Mutating a nanobody against a phage head-tail connector protein

The target was a phage head-tail connector protein from Bacillales: MNLQELKIRLKINDSSQDEKLEVDLEDAISYVQEYCHNDFKEGFPSTVKRAIALIVKSMNENSNVSSQSLGDMSKSFFEGATMKEAHCYLKSYRKARFL

The starting nanobody, numbered sequentially like the target, was: EVQLVESGGGVVQPGGSLRLSCAASGFTFDEVFQYWYRQAAGIERELIASIAIFGDTDYVDSVKGRFTISRDNSENTMYLQMNSLRAEDTGLYYCTAKEFLYPGGRYPLSPEYWGQGTLVTVSS

Modelled complex:
């Protein structure tokens, strides 16, 4: 999944935030890989791509809240309806892990 | 400094129950993924239960309906309630935590922290 796909899914038509969105996209991908216990080396399914876009959207929804720390932002972020929807899409992709 | 300390392991008869505890210091639970692994002798460590950032849980099929992961943020402690124990549940049980921070924090190279393990023996 790349920045162009992300912008289409989020209906972003300009390039004013591209650098921020690229970082947010990398972070959302890392979150999904850890949540699912899966690197998706063969590519992301469309349902997972939808979840990645929702996670980035949730990051943007919290940008208007004055954050005192990353901890405060993370609590508000994960309790939001957008993150709950993202998790619903991801649950069936969680895999067994052996170490 | 981050520390994880497991407790609550012991010897129990088949069908019995145990509650494992994992006390944490040096981080907050709302910034980590947390896991329980188990290791029987001669076998790889198996992830058996997880609790994601802010509370989503997951289990492998062999423990679903019998084991419950939970946490108490006020006590900074994670729990594994183990019911209907079987001989195949015997092993060394580890709690783990992996930090995951937002933009501006540490990415994606979060340290993975491990406890020392607590032994569970299910025998007649």
């Amino acid at each position: 999944m790349n920045l162009q796909e992300l912008k289409i899914r989020l209906k972003i038509n300009d390039s004013s935030q591209d650098e921020k969105l690229e970082v947010d996209l990398e972070d959302a991908i890392s979150y999904v890989q850890e949540y699912c216990h899966n690197d998706f080396k063969e590519g992301f399914p469309s349902t997972v791509k939808r979840a990645i876009a929702l996670i980035v959207k949730s990051m943007n929804e919290n940008s208007n809240v004055s954050s005192q720390s990353l901890g405060d932002m993370s609590k508000s972020f994960f309790e939001g309806a957008t993150m709950k929807e993202a998790h619903c899409y991801l649950k069936s992709y969680r895999k067994a892990r052996f170490l | 400094e981050v520390q994880l300390v497991e407790s609550g392991g012991g010897v129990v008869q088949p069908g019995g129950s145990l509650r494992l505890s994992c006390a944490a210091s040096g981080f907050t639970f709302d910034e980590v993924f947390q896991y329980w692994y188990r290791q029987a002798a001669g076998i790889e460590r198996e992830l058996i239960a997880s609790i994601a950032i802010f509370g989503d849980t997951d289990y492998v099929d062999s423990v679903k309906g019998r084991f419950t992961i939970s946490r108490d943020n006020s006590e900074n402690t994670m729990y594994l309630q183990m019911n209907s124990l079987r001989a195949e549940d015997t092993g060394l049980y580890y709690c783990t935590a992996k930090e995951f921070l937002y933009p501006g924090g540490r990415y994606p190279l979060s340290p993975e922290y491990w406890g020392q393990g607590t032994l569970v023996t299910v025998s007649s």

All structures and binding effects described here were computed rather than measured.

The first variant put Phe54Trp/Gly105Glu into the binder's CDR2 and CDR3 loops. Neither original residue had assignable contacts, because the starting design could not be placed reliably on the target. Predicted affinity fell. The variant had no dependable pose either, leaving the drop unexplained, and the starting design remained the running best.

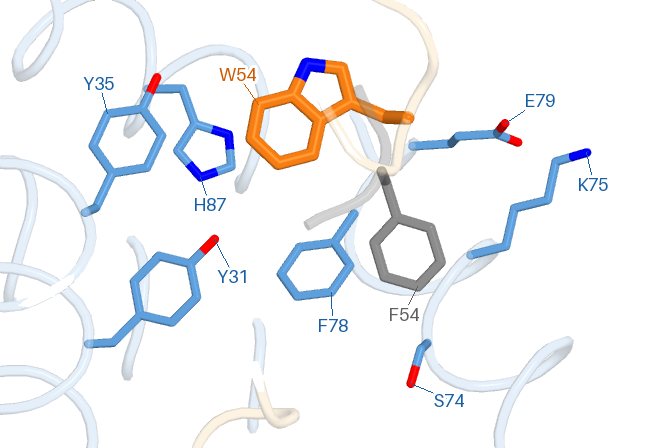
Phe54Trp, with the old side chain gray, the new one orange, and target residues including Tyr35, Phe78 and His87 blue. Here and below, any dashes link polar atoms that lie close in one sampled model; only those that persist from model to model count as bonds in the text.

Asp58Phe/Tyr102Ser changed two other residues with unknown contacts. Its predicted effect was to strengthen binding greatly. A credible pose emerged, with Phe58 in CDR2 against the target's His37, Arg94 and Lys95, while Ser102 in CDR3 made no lasting contact. A phenyl ring can lie along the hydrocarbon stems of arginine and lysine, though removing the bulky tyrosine may also have helped. This became the running best.

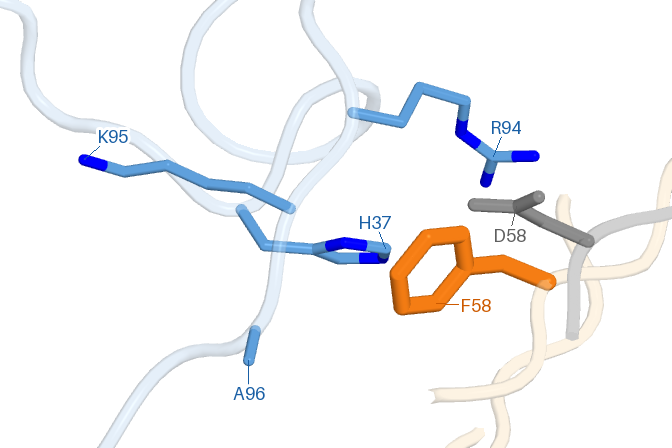
Asp58Phe beside target His37, Arg94, Lys95 and Ala96.

Phe58Asp/Pro108Ile replaced that ring and a CDR3 proline resting on target Ser30. The computed verdict was far worse binding, with no reliable pose. Ser102 was still present, so it could not sustain the interface through these changes.

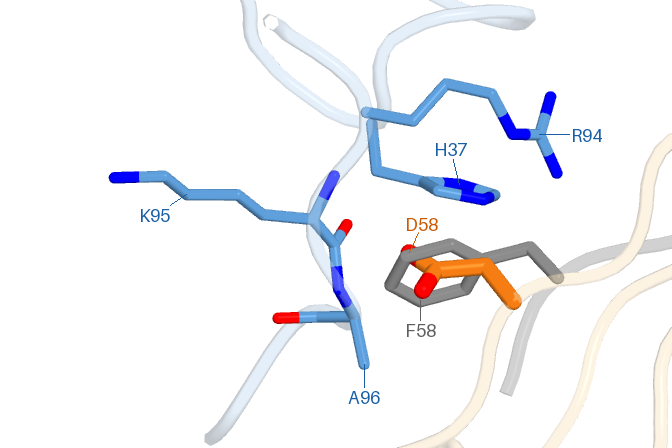
Phe58Asp beside target His37, Arg94, Lys95 and Ala96.

Next came Phe58Arg/Tyr107His, changing the same ring and a CDR3 tyrosine that lay against target Asp27 and Met59. Relative to the running best, predicted affinity dropped sharply, and the binder's placement became uncertain. Arginine may have been repelled by the target's Arg94 and Lys95, but the lost tyrosine could also have mattered.

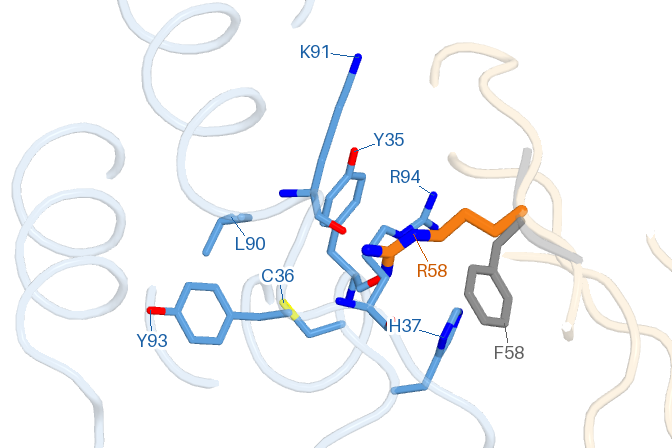
Phe58Arg overlaid on the earlier pose, near target His37, Lys91 and Arg94.

Phe58His/Tyr107Ile altered the same contacts, around target His37 and Asp27 respectively. What it did to modelled binding was weaken it severely, leaving no trustworthy pose. Histidine's smaller, more polar ring may be a poor substitute for phenylalanine, although its effect could not be separated from the isoleucine's.

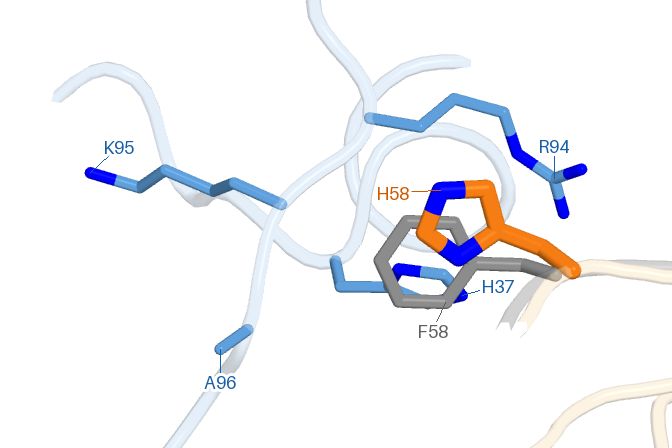
Phe58His overlaid on the earlier pose, near target His37, Arg94 and Lys95.

Glu31Asn/Pro103Trp replaced a CDR1 glutamate that grazed target Ser74 and a CDR3 proline with no consistent partner. The verdict was improved predicted binding. Asn31 met target Phe77, and Trp103 spread across target Asp27, Tyr31, Ile55, Met59 and Phe77. That Asp27 also gained a hydrogen bond from the binder's Gly104 backbone and packing from its Pro108. The indole plausibly helped by covering a largely hydrophobic patch, though neither mutation was tested alone. Both were carried forward.

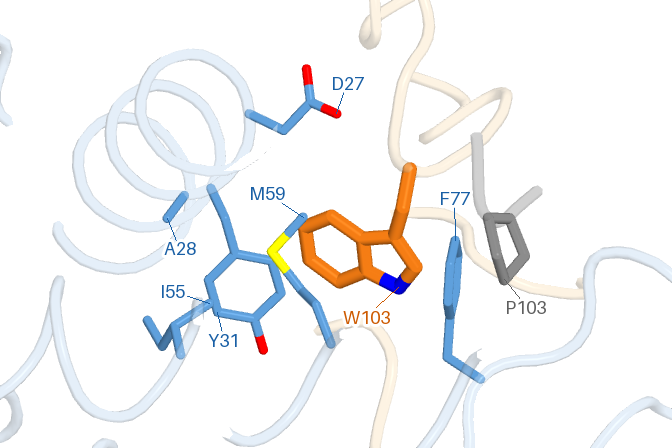
Pro103Trp, with the old binder overlaid on the new pose, among target Asp27, Tyr31, Ile55, Met59 and Phe77.

Phe54Val/Gly105Ala changed a ring that touched target Phe77, Phe78, Glu79, Met83 and His87, and a glycine that brushed target Val23 and Asp27. Predicted affinity was about the same, and the running best stood. Val54 still reached target Phe78 and His87, while Ala105 had no stable contact, suggesting that a large ring at binder position 54 was dispensable.

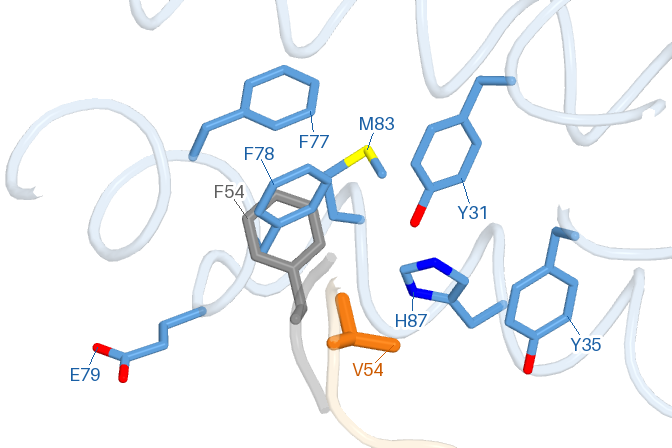
Phe54Val near target Phe77, Phe78, Glu79, Met83 and His87.

Asn31Trp/Phe58Ser replaced the asparagine on target Phe77 and the ring on target His37, Arg94 and Lys95. The pair greatly weakened predicted binding. Trp31 lay against target Leu70 and Ser74 instead, and Ser58 kept only Arg94. Serine was probably too small to cover the ring's patch, and a new hydrogen bond from binder Ser50 to target Arg94 did not rescue the variant.

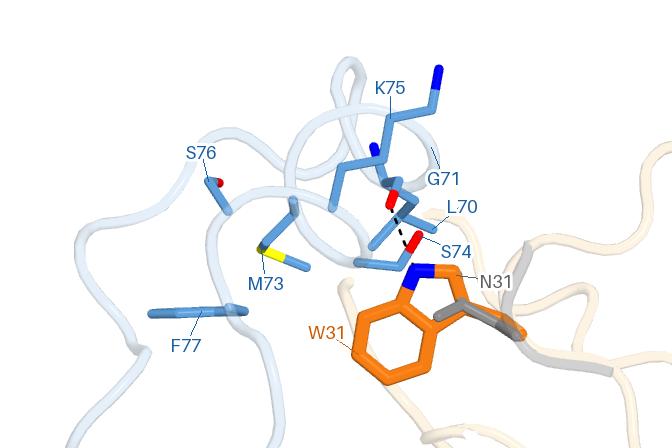
Asn31Trp near target Leu70, Ser74 and Phe77.

Asn31Thr/Ser50Leu again changed the partner of target Phe77, along with a CDR2 serine hydrogen-bonded to target His37. Computed binding came out much worse, with no convincing pose. Leucine's side chain cannot make that bond and may have crowded the site, though the threonine could have contributed.

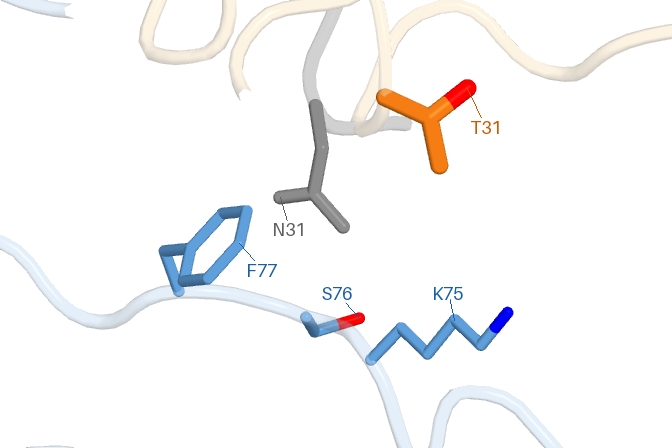
Asn31Thr overlaid on the earlier pose, near target Lys75, Ser76 and Phe77.

Ser50Thr/Leu109Phe changed the same serine and a CDR3 leucine that skimmed target Ser30 and Glu34. Expected affinity was neither clearly raised nor lowered, so the pair was not kept. Thr50 preserved the bond to target His37, consistent with a small hydroxyl suiting this spot. Phe109 settled against target Tyr31 and Glu34, but the binder's Phe100 and Tyr35 lost their respective packing there, perhaps offsetting the gains.

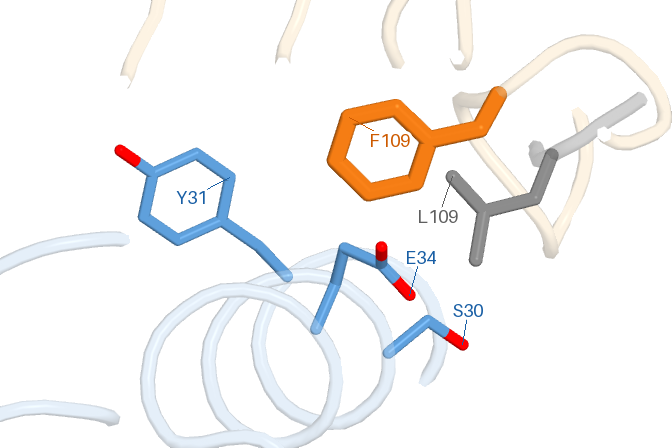
Leu109Phe beside target Ser30, Tyr31 and Glu34.

Asn31Ile/Phe54Asn replaced the asparagine on target Phe77 and the ring whose partners included target Phe78 and His87. This strengthened predicted binding. Ile31 now leaned on target Phe78, while Asn54 both touched and hydrogen-bonded to His87. The loops seemed to have traded roles, with CDR1 covering the aromatic ring and CDR2 supplying a polar partner for the histidine. Although binder Trp103 lost touch with target Ile55, this became the running best.

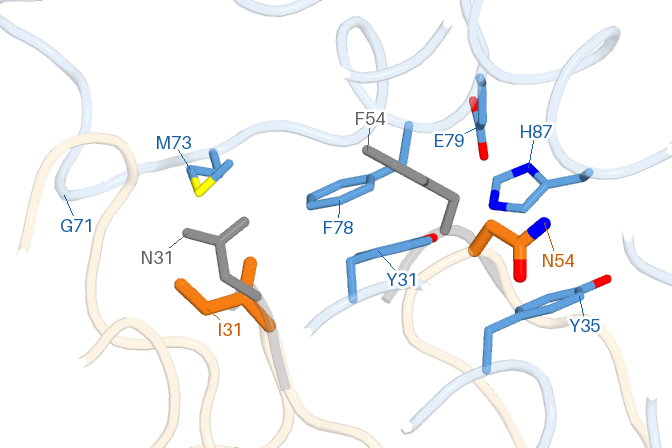
Asn31Ile/Phe54Asn near target Met73, Phe78, Glu79 and His87.

Ser50Arg/Asn54Tyr exchanged the side chains hydrogen-bonded to target His37 and His87. The modelled verdict was far poorer binding, and the binder could no longer be placed with confidence. Both replacements were much larger and may not have fitted where short polar groups had.

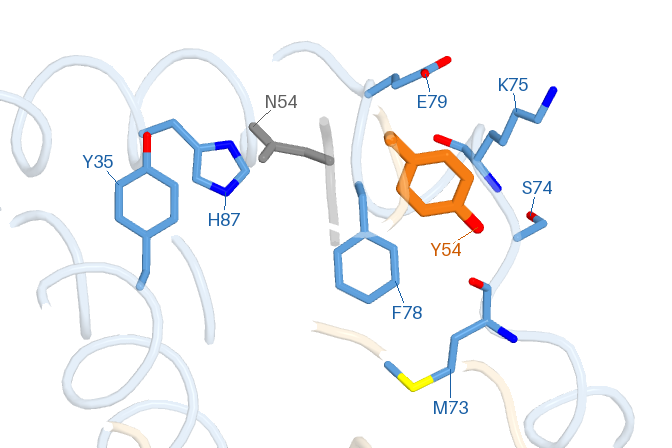
Asn54Tyr overlaid on the earlier pose, near target Phe78, Glu79 and His87.

Asn54Tyr/Phe58Asp changed the partner of target His87 and the ring that now covered target His37, Arg94, Lys95 and Ala96. Predicted affinity fell steeply. Tyr54 touched target Phe78, Glu79 and His87 without the hydrogen bond, and Asp58 reached only Arg94. Binder Ser50 switched its bond from target His37 to Arg94, which lost its bond to the binder's Thr57 backbone. Even beside positive charges, ring packing seemed more useful than an acid.

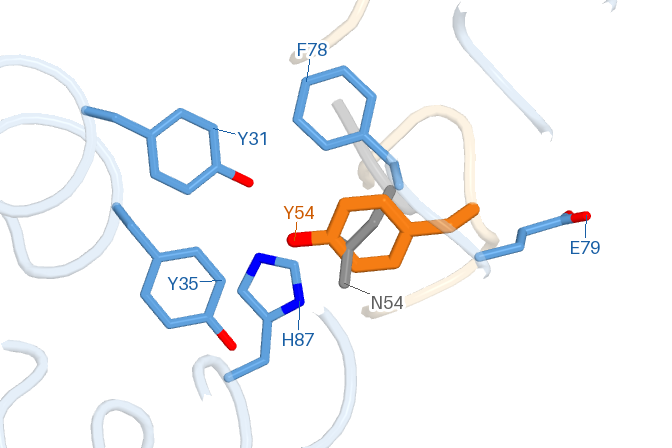
Asn54Tyr among target Tyr35, Phe78, Glu79 and His87.

Asn54Ser/Gly104Trp altered that asparagine and the glycine whose backbone bonded to target Asp27. The effect was to weaken computed binding. Ser54 touched target Phe78 instead of His87, and Trp104 reached target Leu70 and Met73. Binder Ser102 picked up a bond to target Asp27, but Arg106 lost its salt bridge to target Glu26, and the binder's Pro108 and Leu109 each lost a contact. Replacing the flexible glycine may have reshaped CDR3.

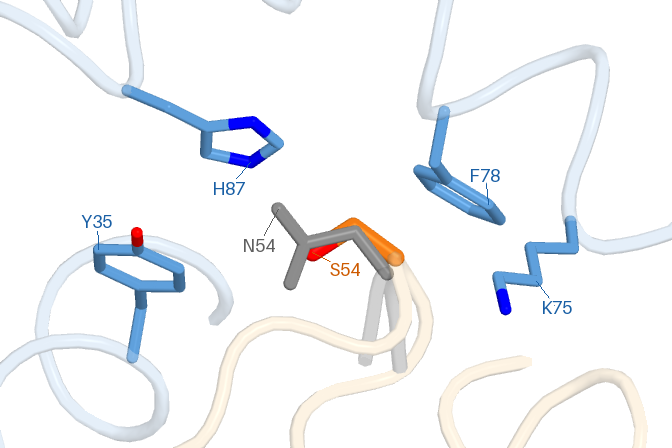
Asn54Ser near target Tyr35, Lys75, Phe78 and His87.

Ile31Leu/Ile53Val changed two isoleucines that rested on target Phe78. Predicted binding held roughly steady, and the running best was retained. Both replacements kept that contact, with Leu31 also reaching target Ser74, so the ring appeared to accept several aliphatic shapes.

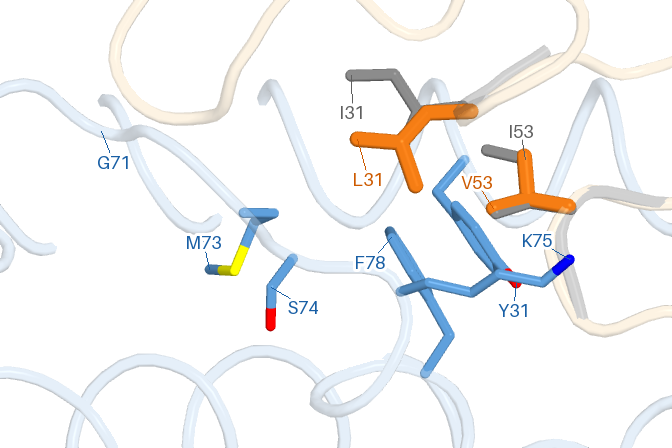
Ile31Leu/Ile53Val near target Ser74, Lys75 and Phe78.

Asp56Val/Lys98Tyr replaced a CDR2 aspartate hydrogen-bonded to target Tyr35 and a CDR3 lysine salt-bridged to target Glu34. Modelled affinity was far below that of the running best, and no reliable pose remained. Valine lacks a polar side chain and tyrosine a positive charge, so losing either interaction, or both, could explain the drop.

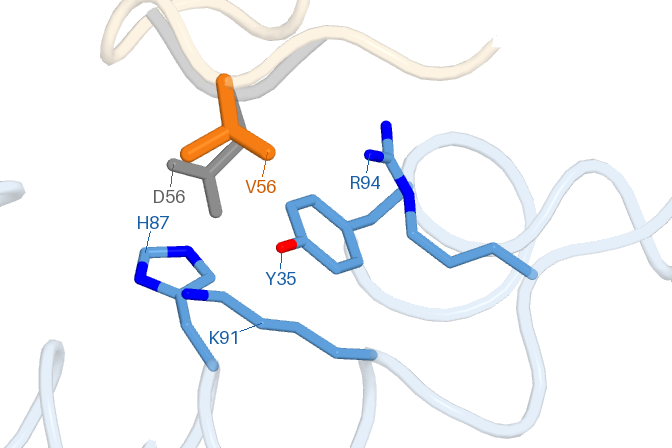
Asp56Val overlaid on the earlier pose, near target Tyr35, His87, Lys91 and Arg94.

Phe58Asp/Trp103Ile changed the ring beside target His37 and the indole spanning target Asp27, Tyr31, Met59, Phe77 and Phe78. Together they weakened predicted binding drastically. Asp58 only grazed target His37 and Lys95, and Ile103 found no regular partner. The pose shifted, and the binder's framework lost contacts with target Phe98 and Leu99, suggesting that one or both aromatics had helped position the whole nanobody.

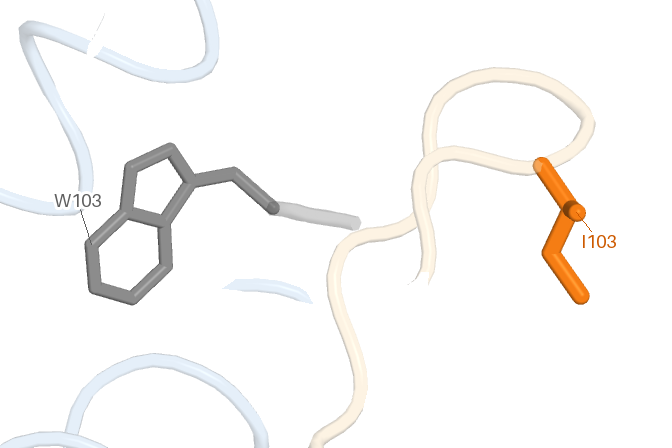
Trp103Ile, with the old binder overlaid on the new pose and no target residue near enough to draw.

Ile53Leu/Asn54Leu replaced the neighbors that engaged target Phe78 and His87. The verdict was worse predicted binding. Both leucines touched target Phe78, with Leu53 also on Ser74 and Lys75 and Leu54 on Glu79. However, the His87 bond disappeared, and binder Trp103 lost contact with target Asp27 and Tyr31. The new packing apparently did not repay those losses.

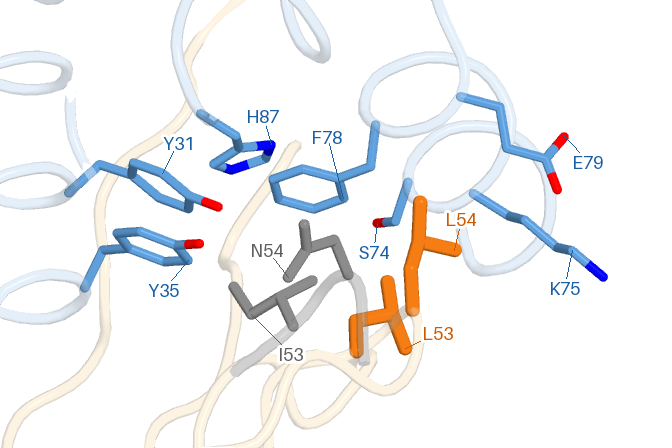
Ile53Leu/Asn54Leu near target Ser74, Lys75, Phe78, Glu79 and His87.

The best design overall carried Glu31Ile/Phe54Asn/Asp58Phe/Tyr102Ser/Pro103Trp. It had a confidently modelled interface and was predicted to bind far better than the start. Its sequence was: EVQLVESGGGVVQPGGSLRLSCAASGFTFDIVFQYWYRQAAGIERELIASIAINGDTFYVDSVKGRFTISRDNSENTMYLQMNSLRAEDTGLYYCTAKEFLSWGGRYPLSPEYWGQGTLVTVSS

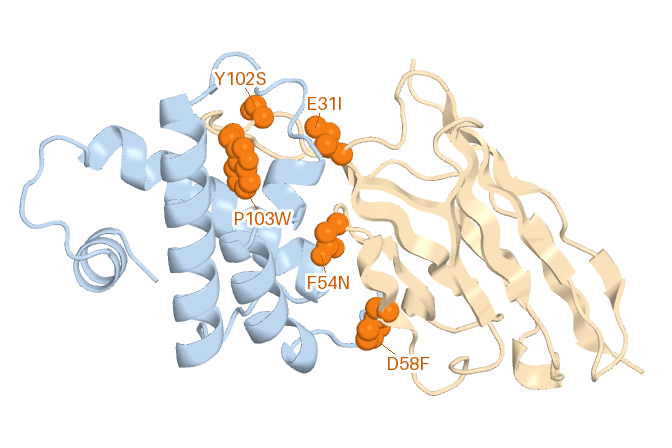
The final complex, with the target pale blue, the binder pale orange, and side chains that differ from the start as orange spheres.

The predictions for this target favored two aromatic anchors on the binder: Phe58 against target His37 and the stretch from Arg94 to Ala96, and Trp103 over target Tyr31, Met59, Phe77 and Phe78. They also favored aliphatic side chains at binder positions 31 and 53 to cover target Phe78, and a small hydroxyl at 50 for target His37. At 54, asparagine bonded to target His87 did best alongside Ile31, although phenylalanine and valine had served earlier.

Around these, the favored design paired its Asp56, Lys98 and Arg106 with target Tyr35, Glu34 and Glu26 respectively, and its Gly104 backbone with target Asp27. Its framework, never mutated, held the target's tail through backbone hydrogen bonds from binder Arg45 and Leu47 to target Leu99 and Arg97.

Because mutations always came in pairs, each preference is an inference. The clearest warning was that every variant that gave up Phe58 was predicted to bind far worse. The predictions also argued against bulky residues at binder positions 50 and 104, tyrosine or leucine in place of Asn54, shrinking Trp103, and trading Asp56 and Lys98 for uncharged side chains.